Side-chain swaps in a minibinder against an AbiEi antitoxin

A loop phenylalanine, set among arginine, lysine and histidine side chains, was the most distinctive residue of this site. The target was an AbiEi antitoxin, a transcriptional regulator of a type IV toxin-antitoxin system from unclassified Elusimicrobiota, and the binder was a helical miniprotein of 65 residues. Every structure and change in binding described here was computed, not measured.

Target sequence: MSKNRTASEKLFEIAESQQGYFTYKQALSAGYYRDAAHFHAKSGEWLRVKRGIYRLARFPVSERPDLVLWSLWSTDRGGEVQGVYSYQTALAFYEVTDANPAKLHMTVPLKFRKFHSPPKGIVLHRAELKESEIRKQQGYCVTTPLKTLQDMFSAQLMDANEIKLAAKQAVRLGIMTPTEADTVSSLKND

Starting binder: MDPYEGMSREEALRLFEKDFTEEFKRRHPGYPEEEFQDVLLDYAEDFLAALYFKEPFDLEAFFDE

A model of the two together, with the target as the first chain:
């Protein structure tokens, strides 16, 4: 199929899905030359946010830029985001409890590696998530409300009563079905 | 002072990548090549940004992160 999308059109599609942010590697995959960032940053079209991560200037600053930026940090060599926000961070995202964690909790595949350790504000959990346990957002992913509550219960970070209350709130908000709430409300620690 | 003084941007980048590769492989001789190329690309971007903004660049700082 011979469609003549320009590098800027490909990059716009990528950035649009990520609230205007993109990685240097994603720009290369869209067809930009390796030294293009200097040119576009000089023109003001690209705003450098941190090492290897830019934002198209035409997009406003994200409401939660930290969620987009650290998700992009978890990108593998092929440009695929590997991290999924989970545990306390997912609880806060869904507003099913009063959770307000000081650190971002992220689940990554068992084989995930980076040369440098994540900054101190990131807590990594290692597990293989099923596609059905992941809810996609713009520029990041979060575990589903069901999986989030299962994780918190399994880690003994919420007891059965707390789980039931959170599940009720999730149903009220329309983000969990009554069947899913029944499933998570029947969890037992033995 | 500036080890890249008088160089074109292209020349400076090539020298940086050579120096970074030599130092990295000395410190991490068994590191997987594909993973290293990914690291090199990220730090080359950081180097180019430093040249553009006329900021000091410290190769050693990468290894202190």
């Amino acid at each position: 199929m011979s469609k003549n999308r320009t590098a800027s059109e490909k990059l716009f599609e990528i950035a649009e899905s990520q609230q205007g942010y993109f990685t240097y590697k994603q720009a290369l995959s869209a067809g930009y030359y390796r030294d293009a960032a200097h040119f576009h940053a000089k023109s003001g079209e690209w705003l450098r946010v941190k090492r290897g991560i830019y934002r198209l200037a035409r997009f406003p600053v994200s409401e939660r830029p930290d969620l987009v930026l650290w998700s992009l940090w978890s990108t593998d060599r092929g440009g695929e985001v590997q991290g999924v926000y989970s545990y306390q961070t997912a609880l806060a995202f869904y507003e099913v409890t009063d959770a307000n964690p000081a650190k971002l909790h992220m689940t990554v595949p068992l084989k995930f590696r980076k040369f440098h350790s994540p900054p101190k504000g990131i807590v990594l959990h290692r597990a293989e998530l099923k596609e059905s346990e992941i809810r996609k957002q713009q520029g990041y992913c979060v575990t589903t409300p069901l999986k989030t509550l299962q994780d918190m219960f399994s880690a003994q970070l919420m007891d059965a009563n707390e789980i039931k209350l959170a599940a009720k709130q999730a149903v009220r908000l329309g983000i969990m079905t009554p069947t899913e709430a029944d499933t998570v409300s029947s969890l037992k620690n033995d | 002072m500036d080890p890249y003084e008088g160089m074109s941007r292209e020349e400076a980048l090539r020298l940086f990548e050579k120096d970074f590769t030599e130092e990295f492989k000395r410190r991490h001789p068994g590191y997987p090549e594909e993973e290293f190329q990914d690291v090199l690309l990220d730090y080359a971007e950081d180097f180019l940004a430093a040249l553009y903004f006329k900021e000091p660049f410290d190769l050693e700082a990468f290894f202190d992160e």

Each variant was built on the incumbent, the best design up to that point, and compared with it. Swaps always refer to the binder.

1. With Y31R/E34R, predicted affinity fell sharply. The binder's loop residue Tyr31 had rested on target Phe115, and Glu34, in its second helix, had formed a salt bridge with target Arg77. The variant could not be placed reliably on the target. Losing an aromatic contact and facing arginine with arginine were both plausible causes.

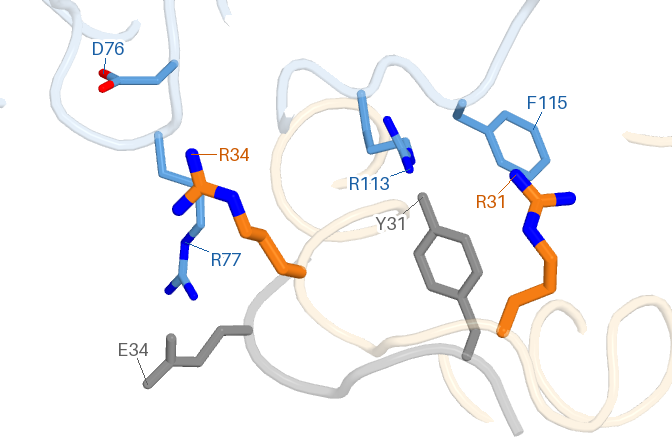
Y31R/E34R near target Arg77, Arg113 and Phe115, with old side chains in gray, new ones in orange and target residues in blue. These views use one predicted model apiece and draw its polar contacts as dashes; the text counts only contacts that most of the models share.

2. L41V/Y52G also brought a large fall in predicted affinity. On the binder's second helix, Leu41 had lain against target Tyr24, Lys25 and Leu28, and Tyr52 against target His38 and Lys42. No dependable complex emerged. Both swaps removed packing surface, and glycine may have loosened the helix, but their effects could not be separated.

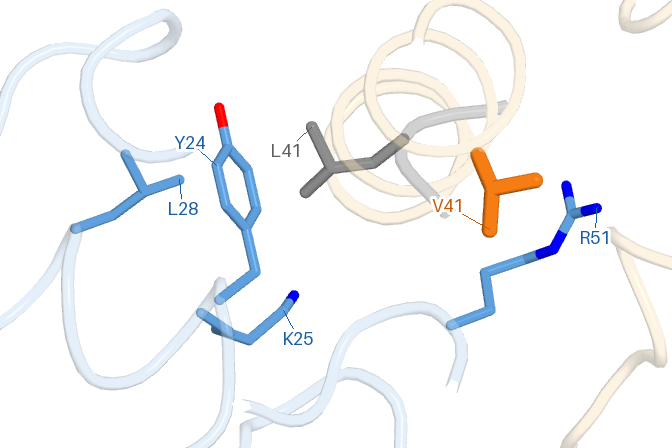
L41V beside target Tyr24, Lys25, Leu28 and Arg51.

3. Predicted affinity fell for Y52G/E65R. Besides removing the Tyr52 ring, this replaced the binder's terminal Glu65, which had paired with target Arg51 and touched target His116. Repulsion from Arg51 was a reasonable suspicion, although the binding mode was too uncertain to show it.

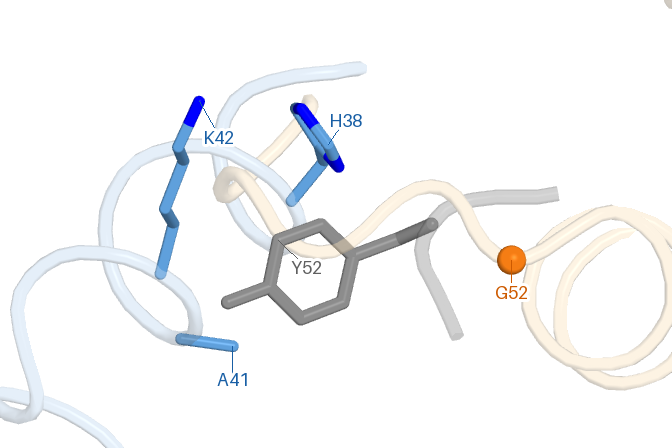
Y52G overlaid on the earlier design's pose, with target His38, Ala41 and Lys42.

4. The single swap E17S sent predicted affinity steeply down. Glu17, in the binder's first helix, had made a salt bridge with target Arg34, and without it no convincing pose was found. Serine is short and neutral, so the result suggested that this arginine needed an acidic partner.

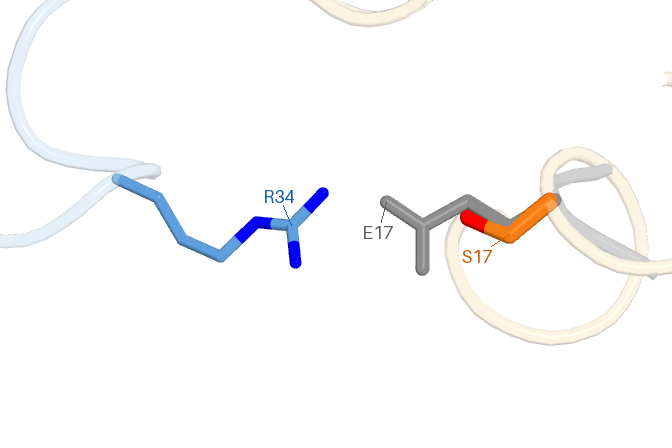
E17S superimposed on the earlier design's pose, with target Arg34.

5. D46W raised predicted affinity, and this variant became the incumbent. Asp46, in the binder's second helix, had formed salt bridges with target Arg48 and Arg51, whereas tryptophan kept only the packing against Arg51. Binder Glu45 and Leu48 gained contacts with target His38, while binder Leu41 lost target Tyr24 and binder Tyr43 lost Arg51. An indole ring can lie favorably along an arginine, but the benefit may equally have come from these surrounding adjustments.

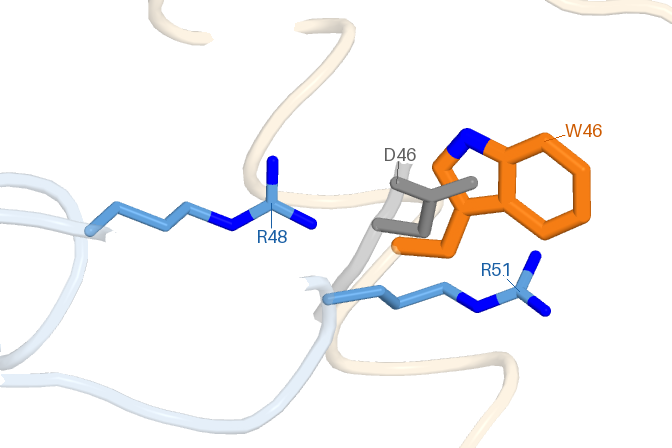
D46W with target Arg48 and Arg51.

6. L48F/F62R lowered predicted affinity. At position 48 of the binder's second helix, phenylalanine kept the contact with target Asp35 but exchanged target His38 for Arg34. In the third helix, Phe62 had only grazed target His116, and its replacement put a positive charge near target Arg51. Binder Glu65 also lost its salt bridge to Arg51, making charge repulsion a likely contributor.

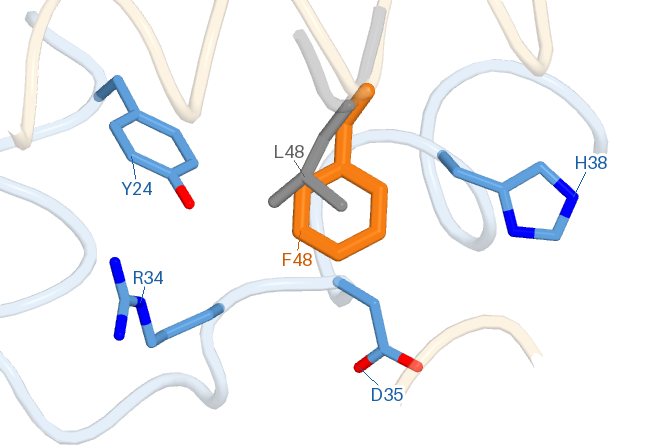
L48F among target Tyr24, Arg34, Asp35 and His38.

7. After E17D, predicted affinity was essentially unchanged, and the incumbent kept Glu17. The shorter aspartate still formed the salt bridge with target Arg34. Set beside the serine result, this implied that charge mattered more here than side-chain length.

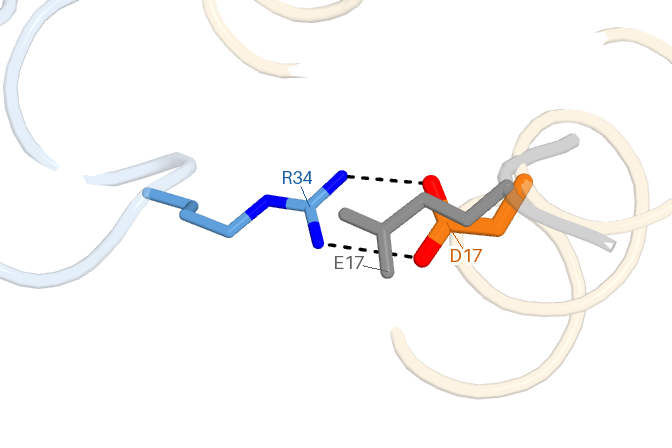
E17D opposite target Arg34.

8. F24D/D38Y caused a steep fall in predicted affinity. Phe24, in the binder's first helix, had leaned on target Phe115, while Asp38, in its second, had paired with target Lys25 and touched target Arg77. The new contacts could not be modelled with confidence. Either a carboxylate beside an aromatic ring or the loss of an acid between two basic residues could have been costly.

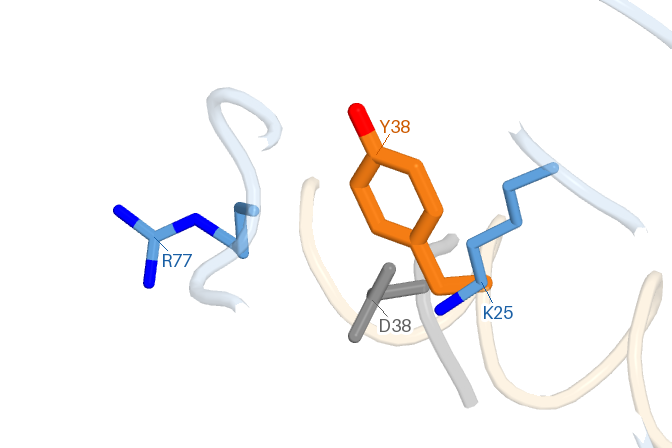
D38Y laid over the earlier design's pose, with target Lys25 and Arg77.

9. For A49W/F53D, predicted affinity rose, and both swaps in the second helix were carried forward. Binder Ala49 had touched target Arg48 and made a backbone hydrogen bond to target His38. Trp49 spread across the target's His38, Ala41 and Arg48 and hydrogen-bonded to its Tyr54. Binder Phe53 had sat against target Ala41 and Lys42, whereas Asp53 formed a salt bridge with that lysine and a hydrogen bond with His38. Fuller packing, better charge matching or both apparently outweighed the losses, which included the salt bridge from binder Arg9 to target Asp35.

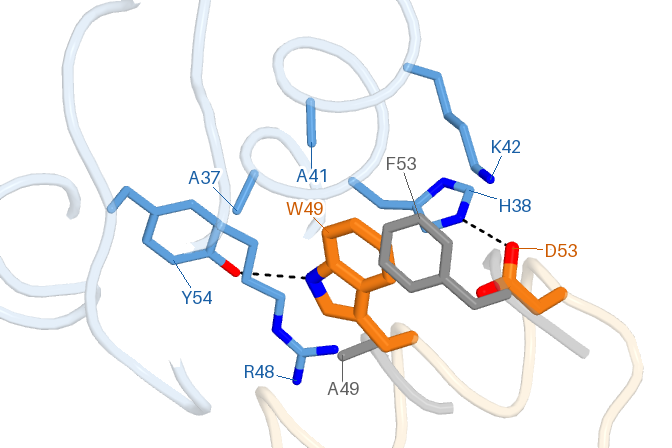
A49W/F53D with target His38, Ala41, Lys42, Arg48 and Tyr54.

10. The reversal W46D left predicted affinity about level, so Trp46 stayed. Aspartate recovered its salt bridges with target Arg48 and Arg51, and binder Arg9 regained target Asp35, but binder Asp42 lost its pairing with target Lys25. The earlier advantage of tryptophan thus seemed to depend on context: with Trp49 and Asp53 in the binder, either residue served.

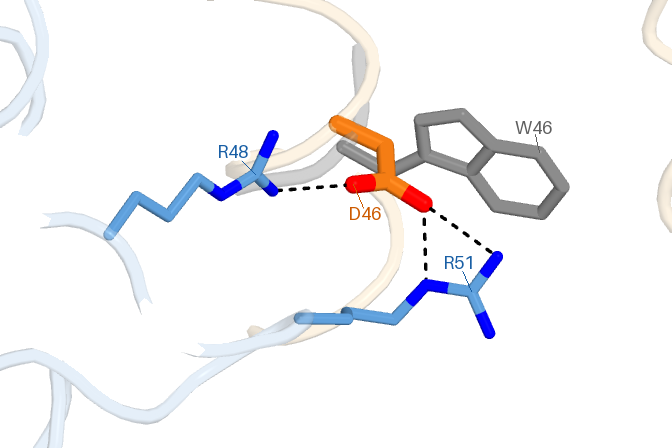
W46D next to target Arg48 and Arg51.

11. L41V/Y43Q produced a rise in predicted affinity and became the incumbent. In the binder's second helix, Leu41 had contacted target Lys25 and Leu28, while Val41 contacted target Tyr24 and Lys25. Neither tyrosine nor glutamine at binder position 43 held a steady contact. Elsewhere, binder Arg9 paired again with target Asp35, and target Phe115 gained binder Phe62 while losing binder Val39. These small shifts did not clearly explain the rise. Valine's acceptance here cast suspicion on Y52G in variant 2, although the backgrounds differed.

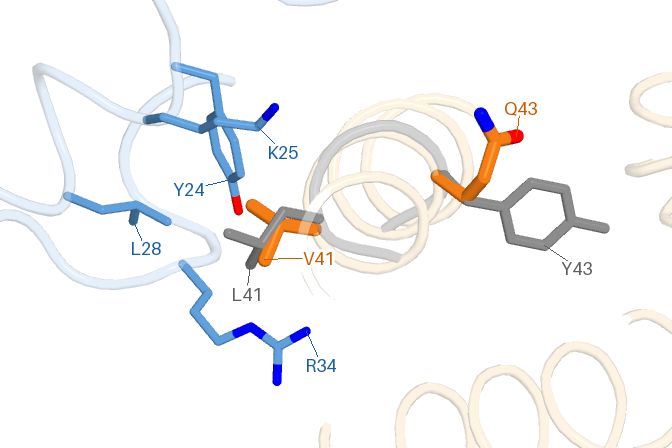
L41V/Y43Q with target Tyr24, Lys25, Leu28 and Arg34.

12. Predicted affinity fell a long way with D38E/W46K. Binder Glu38 preserved the salt bridge to target Lys25 and the contact with target Arg77. Binder Lys46 still lay against target Arg51, but now brought a like charge to it, and binder Phe62 lost its hold on target Phe115 and His116. The lysine looked the likelier cause, though neither swap was tested alone.

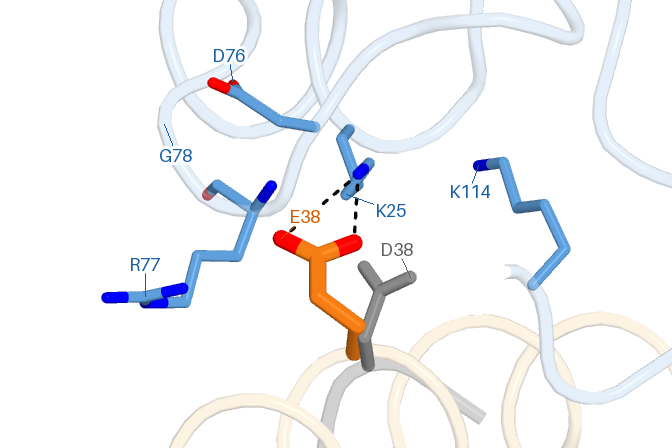
D38E amid target Lys25, Asp76, Arg77 and Lys114.

13. Y31V/Y52G gave a large drop in predicted affinity. In the incumbent, Tyr31 had touched target Phe115, and Tyr52 had packed against target Asp35 and His38, with a hydrogen bond to the aspartate. No trustworthy pose remained, perhaps because neither small residue could stand in for a ring. All three variants containing Y52G had fared badly, but always alongside a second swap.

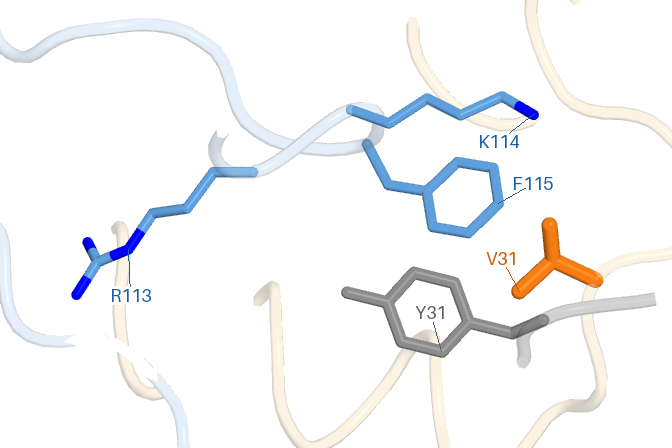
Y31V by target Arg113, Lys114 and Phe115.

14. Under H28L/L48N, predicted affinity fell heavily. Leucine at the binder's loop position 28 touched target Phe115, as histidine had. Binder Leu48 had covered target Arg34 and Asp35, but asparagine reached only Asp35. That aspartate also lost its salt bridge with binder Arg9 and its contacts with binder Tyr52, while binder Arg14 came close to the like-charged Arg34. The disruption clustered around position 48, hinting that a nonpolar side chain there supported its neighbors.

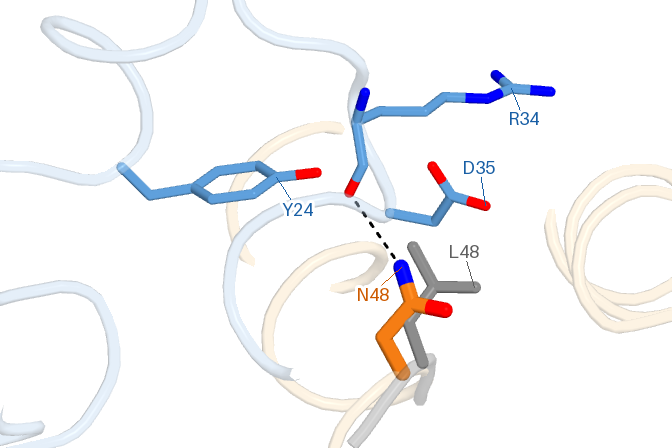
L48N alongside target Tyr24, Arg34 and Asp35.

15. D42E/D53W led to a fall in predicted affinity. In the binder's second helix, Glu42 kept the salt bridge to target Lys25 and added one to target Lys114. Binder Trp53, however, only brushed target His38, Ala41 and Lys42, where aspartate had made a hydrogen bond and a salt bridge. Binder Trp49 and Tyr52 also lost their hydrogen bonds, so the bulky ring may have unsettled this end of the helix.

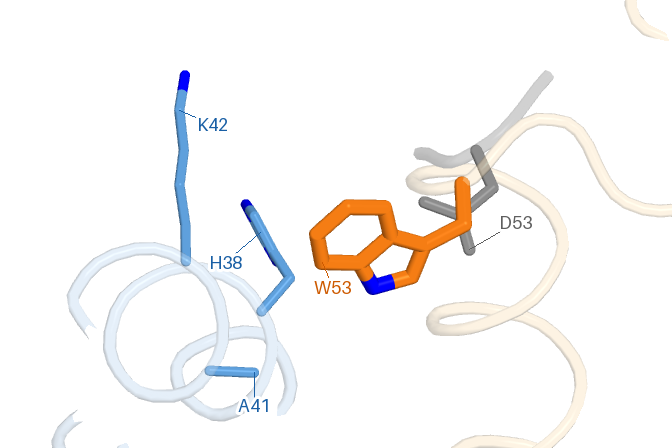
D53W facing target His38, Ala41 and Lys42.

The best design overall was variant 11, carrying L41V/Y43Q/D46W/A49W/F53D. Its predicted affinity was far above that of the start, and its interface was modelled with confidence.

Final binder: MDPYEGMSREEALRLFEKDFTEEFKRRHPGYPEEEFQDVLVDQAEWFLWALYDKEPFDLEAFFDE

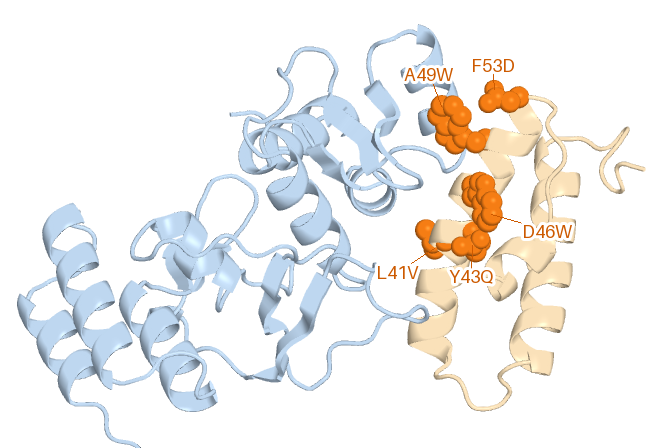
The final complex, with the target in pale blue, the binder in pale orange and side chains that differ from the start as orange spheres.

For this largely basic site, the predictions favored a binder that mixed acids with aromatic rings. The clearest case was an acid, long or short, at position 17 opposite target Arg34. Acids at binder positions 34, 38, 42, 53 and 65 faced target Arg77, Lys25, Lys42 and Arg51, though they were changed only in paired swaps. Binder Glu45 bonded to target Arg48, Gly52 and Tyr54 but was never varied.

The favored packing, also inferred from paired swaps, placed binder Phe24, Tyr31 and Phe62 around target Phe115, and binder Leu48, Trp49 and Tyr52 along the target stretch from Arg34 to Ala41. Binder Val41 and Gln43 were favored together, and position 46 took either tryptophan or aspartate once Trp49 and Asp53 were present. The predictions went against variants that put positive charge near target Arg51 or Arg77, stripped rings from around target Phe115, or gave the binder asparagine at 48, glycine at 52 or tryptophan at 53.